Designing a minibinder for an Activator of Hsp90 ATPase homologue domain protein

The target is the Activator of Hsp90 ATPase homologue 1/2-like C-terminal domain-containing protein from Planctomycetia, possibly one domain of it: MNSSEVSPARCIQFDVAIPIEAPPERVWQALTLETNAWWLAEFRMVSADSTVTFDLSPGGQGLIETSLDGSFLQWYAVQAYFPQSKKIYLAGYLAADYGGPSTNLLILSVVVTDHGSELQLVDSHHGSVDEKTIASIQEGWQQLFGDGLKRYVEGLC

The starting binder is a helical chain of 67 residues: GEFERFYQVQLDLFKKQFPDKSDEEAEEMFQKLYQENKKEFDDAKNLMEYADAYRKLFREFKEELAQ

A model of the two together, with the target as the first chain:
Amino acid sequence: MNSSEVSPARCIQFDVAIPIEAPPERVWQALTLETNAWWLAEFRMVSADSTVTFDLSPGGQGLIETSLDGSFLQWYAVQAYFPQSKKIYLAGYLAADYGGPSTNLLILSVVVTDHGSELQLVDSHHGSVDEKTIASIQEGWQQLFGDGLKRYVEGLC
Amino acid sequence: GEFERFYQVQLDLFKKQFPDKSDEEAEEMFQKLYQENKKEFDDAKNLMEYADAYRKLFREFKEELAQ
């Protein structure tokens, strides 16, 4: 057998909660139907002119960033979609040069609060991951949803 | 490689943020910013850490320009 490197797999989970001063239905609409409008420019990984869409159909393209030249990045596949409870289960993958190899499950929920809504993320990673990479991802979600989605919905962008 | 491709994506995104600058001016600005923070980019072990470094630095730069 050729030599190989075997290392322990890790499972790391974190939560992000983003209060948004808007009704849950508006947050849900923006999250699922207006994705490209709030997806921050600095979160475009494929090209500066890419389009980000959220295809929630069974077996569809999922949360996908596409470019006119045919390049794309499937940020997530949709594992489960429950629109009445405003909950989406997403499955993703990271290659080594993205901080993996690993898989991740991201649960997005929009719940009602006394001041509007809260977007809740439960993000778990399994495989070859380290704490610095996970911290980068966690901070990224805070920026993308906290500065991107939140400001868009609240009319600040 | 993939880092080189992504560097170009970040440069293109930077240019879009300053549309009244020539491409040459924007590239010079981006290179200065990158060099001033080279350690953060050199310490990045993967594209997620690299992207995070860019996002933090770009946010700080935009805040300085707004003052």

The site includes the target's A41–D49 loop, a loop around D97 and Y98, and D130 with the helix that follows it. The binder meets it with helices 1 and 3 and the loop before helix 3. All structures and binding effects here are computed predictions, not measurements. Each variant edits the best binder so far, the incumbent, and is compared with it.

Q: What follows from R5->Y + N46->T, in helix 1 and the loop?

A: The variant is a poorer predicted binder. R5 hydrogen-bonds to the backbone of target M45 and V46, whereas tyrosine only grazes V46. T46 keeps target G99 but loses D97 and Y98, and binder K45 loses its salt bridge to target D130. Either edit could be responsible.

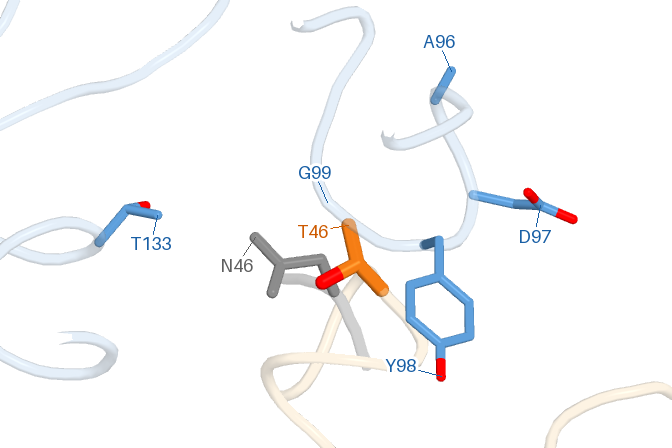
N46->T near target D97, Y98 and G99, with the old side chain gray, the new one orange and target residues blue. Here and below, any dashes link polar atoms that lie close in one sampled model; only those that persist from model to model count as bonds in the text.

Q: How about E2->D + E49->F, in helices 1 and 3?

A: This is a far poorer predicted binder, with no reliable placement on the target. In the incumbent, E2 hydrogen-bonds to target Y98 and E49 pairs with target K132. Phenylalanine cannot form that salt bridge, a plausible but unproven cause.

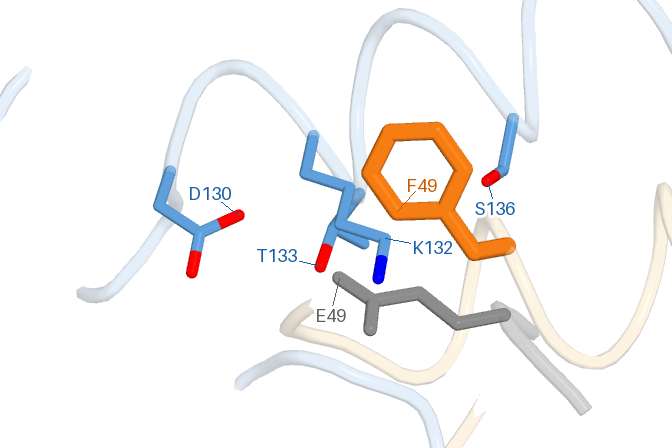
E49->F, laid onto the earlier design's pose, near target D130 and K132.

Q: What does K16->A + R55->K, in the same two helices, do?

A: It makes a poorer predicted binder. Alanine gives up K16's packing and hydrogen bond at target A48. K55 still rests on target E42 and F43, but lacks arginine's hydrogen bond to the E42 backbone.

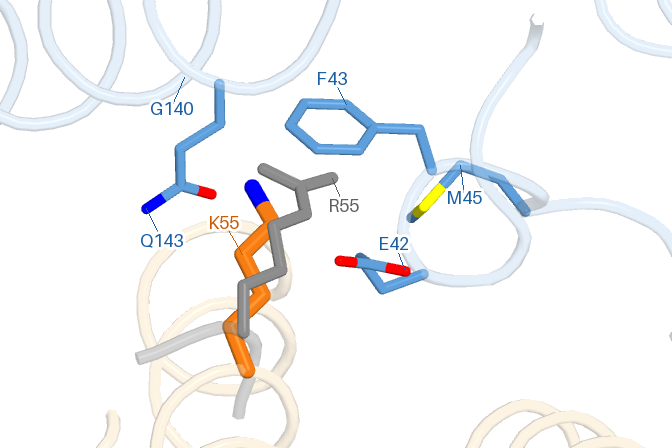
R55->K near target E42 and F43.

Q: And Q17->M in helix 1 + Y54->F in helix 3?

A: The variant is a better predicted binder and becomes the incumbent. Q17 only brushed target A41 and Y54 lay against target E42; neither replacement holds a steady contact. The benefit may be indirect, since binder K62 gains a salt bridge to E42 and binder L47 reaches target M45.

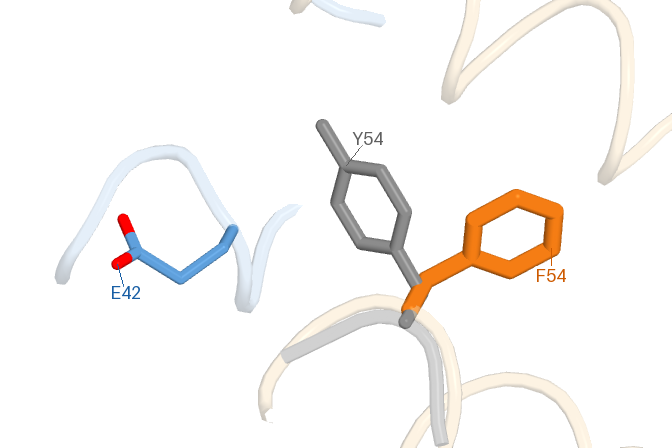
Y54->F beside target E42.

Q: What happens with E2->A + A51->Y?

A: We get a far poorer predicted binder. A2 makes no lasting contact. Y51, in helix 3, keeps alanine's contact with target M45 and adds a hydrogen bond to the target E42 backbone, but binder R5 and L47 lose their hold on M45. The large ring may disturb the fit around that methionine.

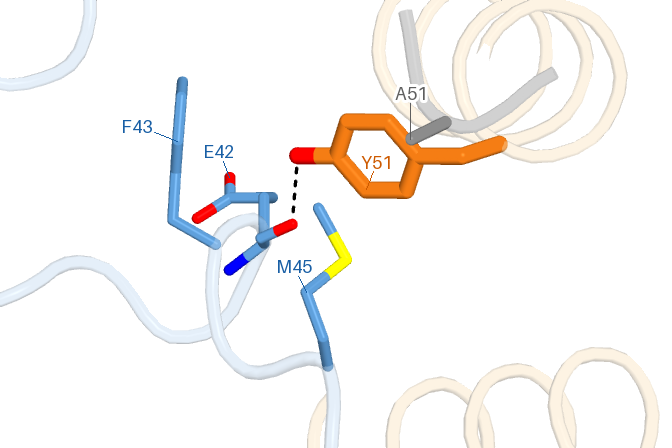
A51->Y near target E42, F43 and M45.

Q: How does F6->L + F58->M, replacing a ring in each contact helix, fare?

A: It is a better predicted binder, and both edits carry forward. L6 lies against target M45 as F6 did, and position 58 still only skims target E42. Binder F54 now meets E42, and L47 trades M45 for target D97. Less rigid side chains may let the helices settle differently.

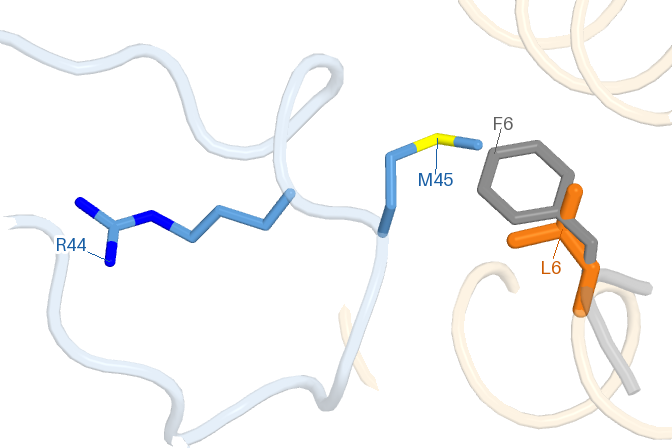
F6->L near target R44 and M45.

Q: What about L6->M + K62->R?

A: Predicted binding is about the same, so the incumbent stays. Both edits preserve the chemistry: M6 is a nonpolar partner for target M45, and R62 keeps the salt bridge to target E42.

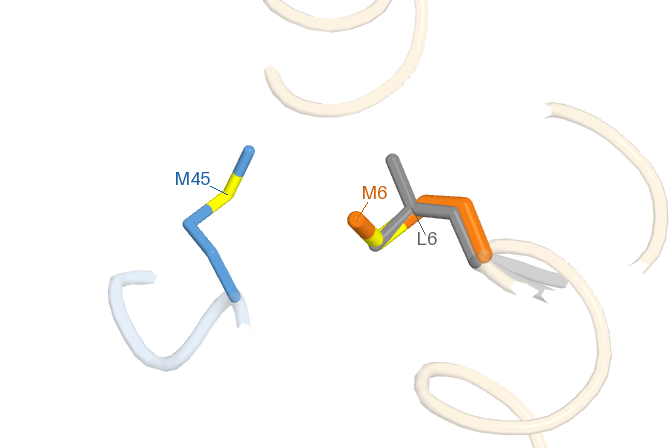
L6->M beside target M45.

Q: Where does L47->V + R55->K, both in helix 3, leave us?

A: With a comparable predicted binder, which is not adopted. V47 keeps the packing on target D97 and Y98 and the backbone-to-backbone hydrogen bond with D97. K55 again lacks the bond to target E42, while binder E2 gains one to Y98. Lysine's tolerance here casts suspicion on K16->A for the earlier loss.

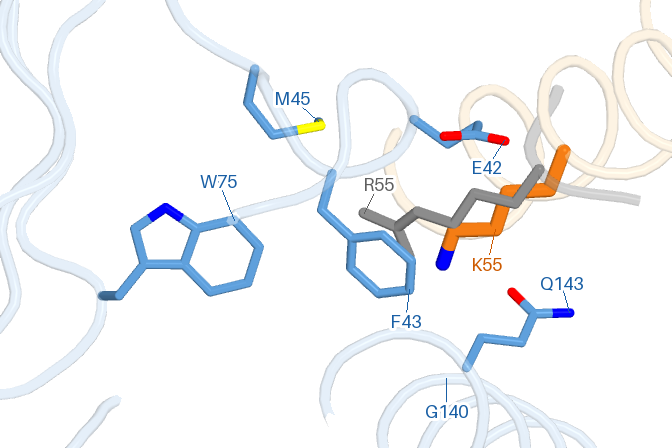
R55->K near target E42 and F43.

Q: What comes of V9->R + K16->R in helix 1?

A: The result is a far poorer predicted binder. R9 keeps valine's contacts with target V46 and S47, but takes over R5's hydrogen bonds to the target M45 and V46 backbone, and binder L6 leaves M45. The new bonds seem merely to displace old ones. R16 touches target A48 and D49 without lysine's hydrogen bond or salt bridge.

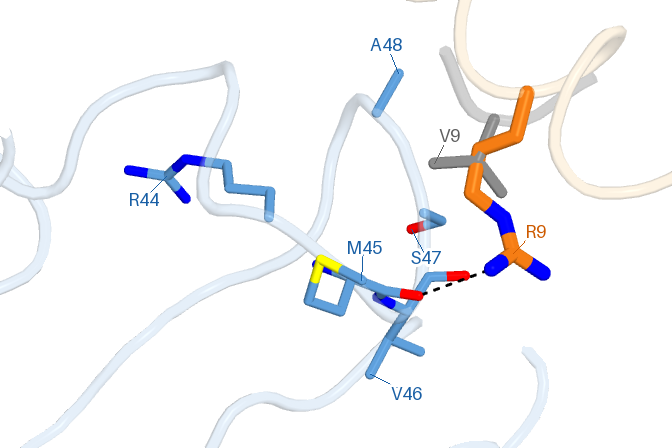
V9->R near target M45, V46 and S47.

Q: And D12->H + L13->M, further along from position 9?

A: This pair gives a poorer predicted binder. H12 sits against target A48, which aspartate hardly reached, and M13 keeps leucine's contacts with target A41, R44 and A48. The contacts do not explain the decline.

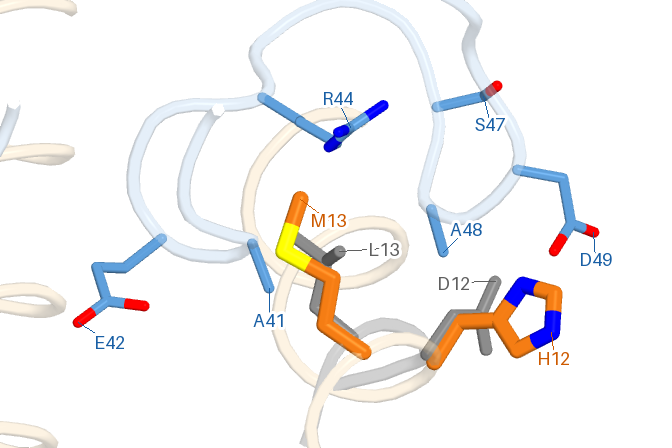
D12->H + L13->M near target A41, R44 and A48.

Q: What is the effect of K16->R + K45->R?

A: It is an equivalent predicted binder, and the incumbent remains. R16 again trades lysine's polar bonds for packing on target A48 and D49. R45 keeps the salt bridge to target D130, though close to the positive target K132. With R16 tolerated, V9->R is the likelier cause of the earlier large drop.

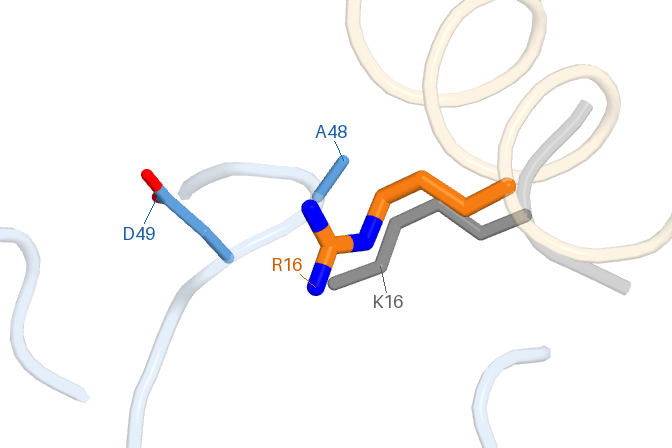
K16->R beside target A48 and D49.

Q: How does K16->H + K62->E compare?

A: It is a poorer predicted binder. H16 touches target A48 but loses the hydrogen bond there and the salt bridge to target D49. E62 turns attraction to target E42 into a meeting of like charges. Both edits remove positive charge beside an acidic residue, so both may contribute.

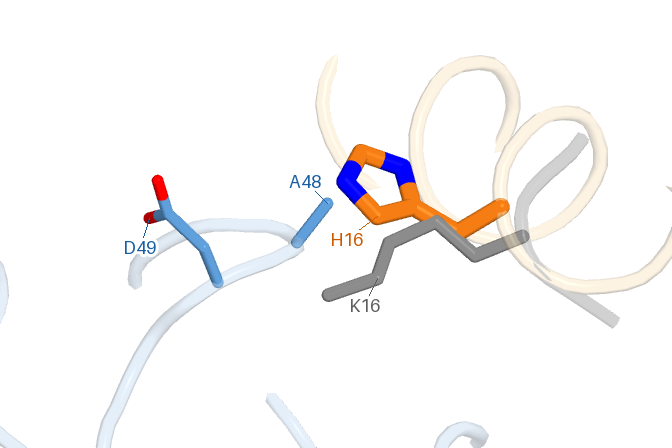
K16->H beside target A48 and D49.

Q: What about Y7->R in helix 1 + Q31->E in helix 2?

A: The variant is neither a better nor a poorer predicted binder, and is set aside. Neither position steadily touches the target before or after, which probably explains the indifference.

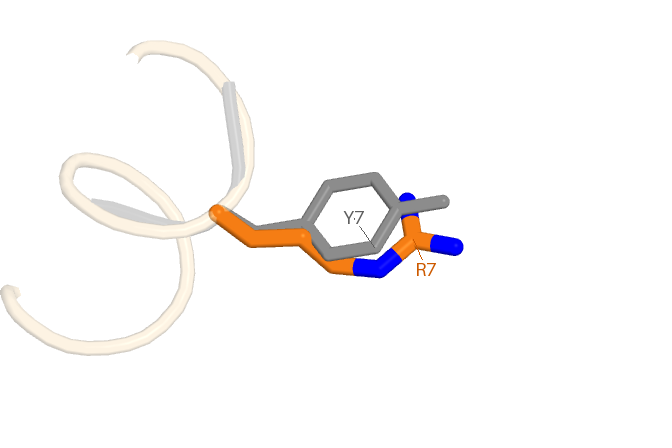
Y7->R, with no target residue close enough to draw.

Q: What does Q10->M in helix 1 + D52->A in helix 3 bring?

A: A better predicted binder, and a new incumbent. Position 10 stays off the target, and position 52 only grazes target S136 either way. Binder N46 and E49, however, gain hydrogen bonds to target T133. Removing the aspartate may help this region seat, although Q10->M could share the credit.

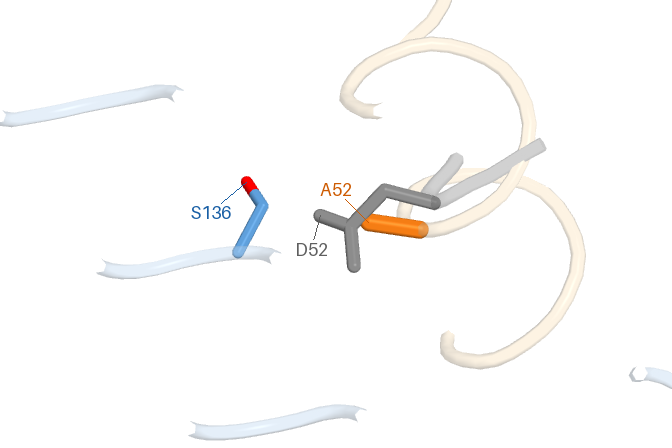
D52->A beside target S136.

Q: And L13->Q + F54->I?

A: Together they make a poorer predicted binder. Q13 hydrogen-bonds to the backbone of target A41 but loses leucine's contact with target R44, and I54 loses the ring's contact with target E42. A polar amide may be ill suited to lying between target A41 and A48.

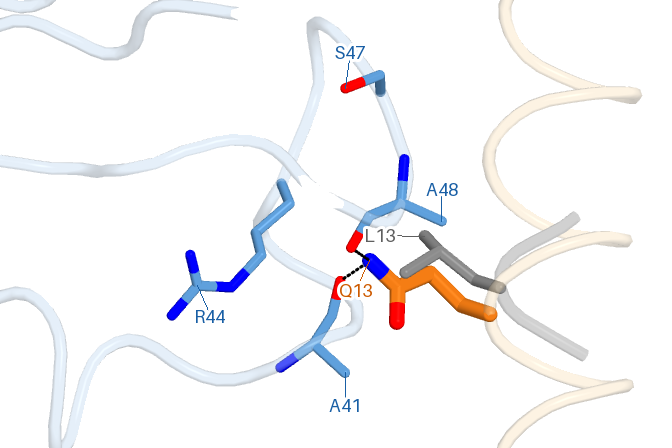
L13->Q near target A41, R44 and A48.

Q: How does L13->V + L57->M turn out?

A: It is a better predicted binder and takes over as incumbent. V13 also gives up target R44, so that contact looks dispensable, and it stays on target A41 and A48. A compact nonpolar group may fit best there. Position 57, in helix 3, has no steady target contact as either residue, but could act through the fold.

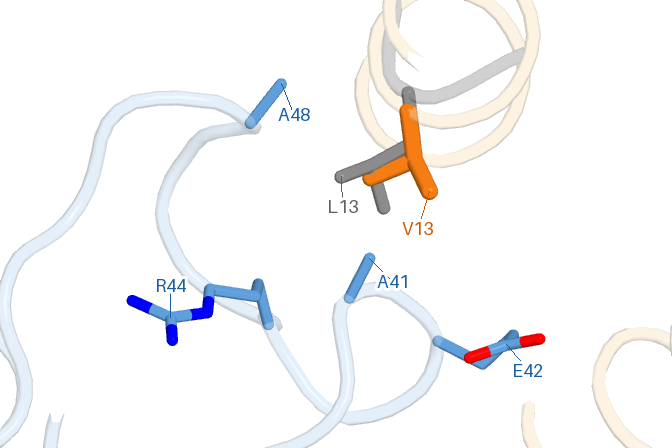
L13->V near target A41, R44 and A48.

Q: What happens with E2->P + L47->A?

A: Predicted binding hardly changes, and the incumbent stands. P2 loses a faint touch on target D97 and Y98. A47 no longer packs against D97 but keeps Y98 and the backbone hydrogen bond to D97, which needs no particular side chain.

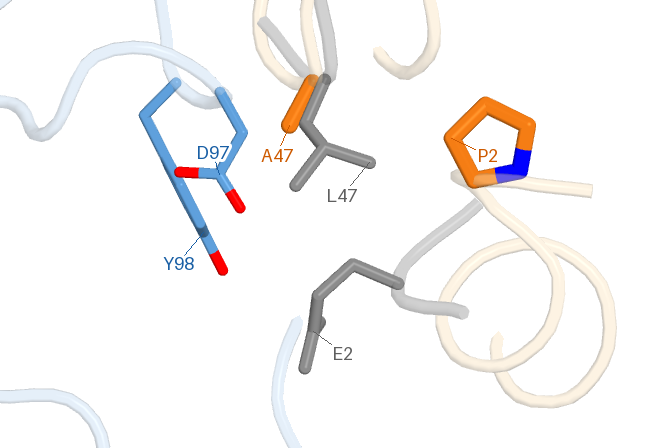
E2->P + L47->A near target D97 and Y98.

The best design overall carries F6->L + Q10->M + L13->V + Q17->M + D52->A + Y54->F + L57->M + F58->M. It is a far better predicted binder than the start, with a confidently modelled interface: GEFERLYQVMLDVFKKMFPDKSDEEAEEMFQKLYQENKKEFDDAKNLMEYAAAFRKMMREFKEELAQ

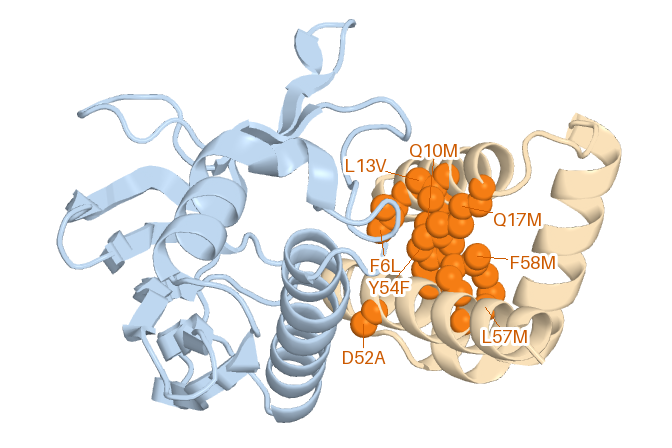
The final complex, with the target pale blue, the binder pale orange and side chains that differ from the start as orange spheres.

What, then, does this target want? Since edits came in pairs, single-residue preferences are inferences. Along the target's A41–D49 loop, the predictions favor modest nonpolar side chains: leucine or methionine at binder position 6 and alanine at 51 against target M45, valine at 9 against V46 and S47, and valine at 13 against A41 and A48. Binder R5 bonds to that loop's backbone. Lysine or arginine suits position 16 near target D49, 55 on E42 and F43, and 62 opposite E42, which binder M17, F54 and M58 also cover.

Across the site, the predictions favor keeping the backbone bond from binder position 47 to target D97, with leucine, valine or alanine there, and binder M48 against target L94, Y98 and I137. They also favor a positive residue at 45 for target D130, N46 and E49 for target T133, E49 for K132, and alanine at 52 beside S136.

The predictions argue most against bulk at binder positions 9 and 51 and an aromatic ring at 49, and also against glutamine at 13, an acid at 62 and loss of the positive charge at 16.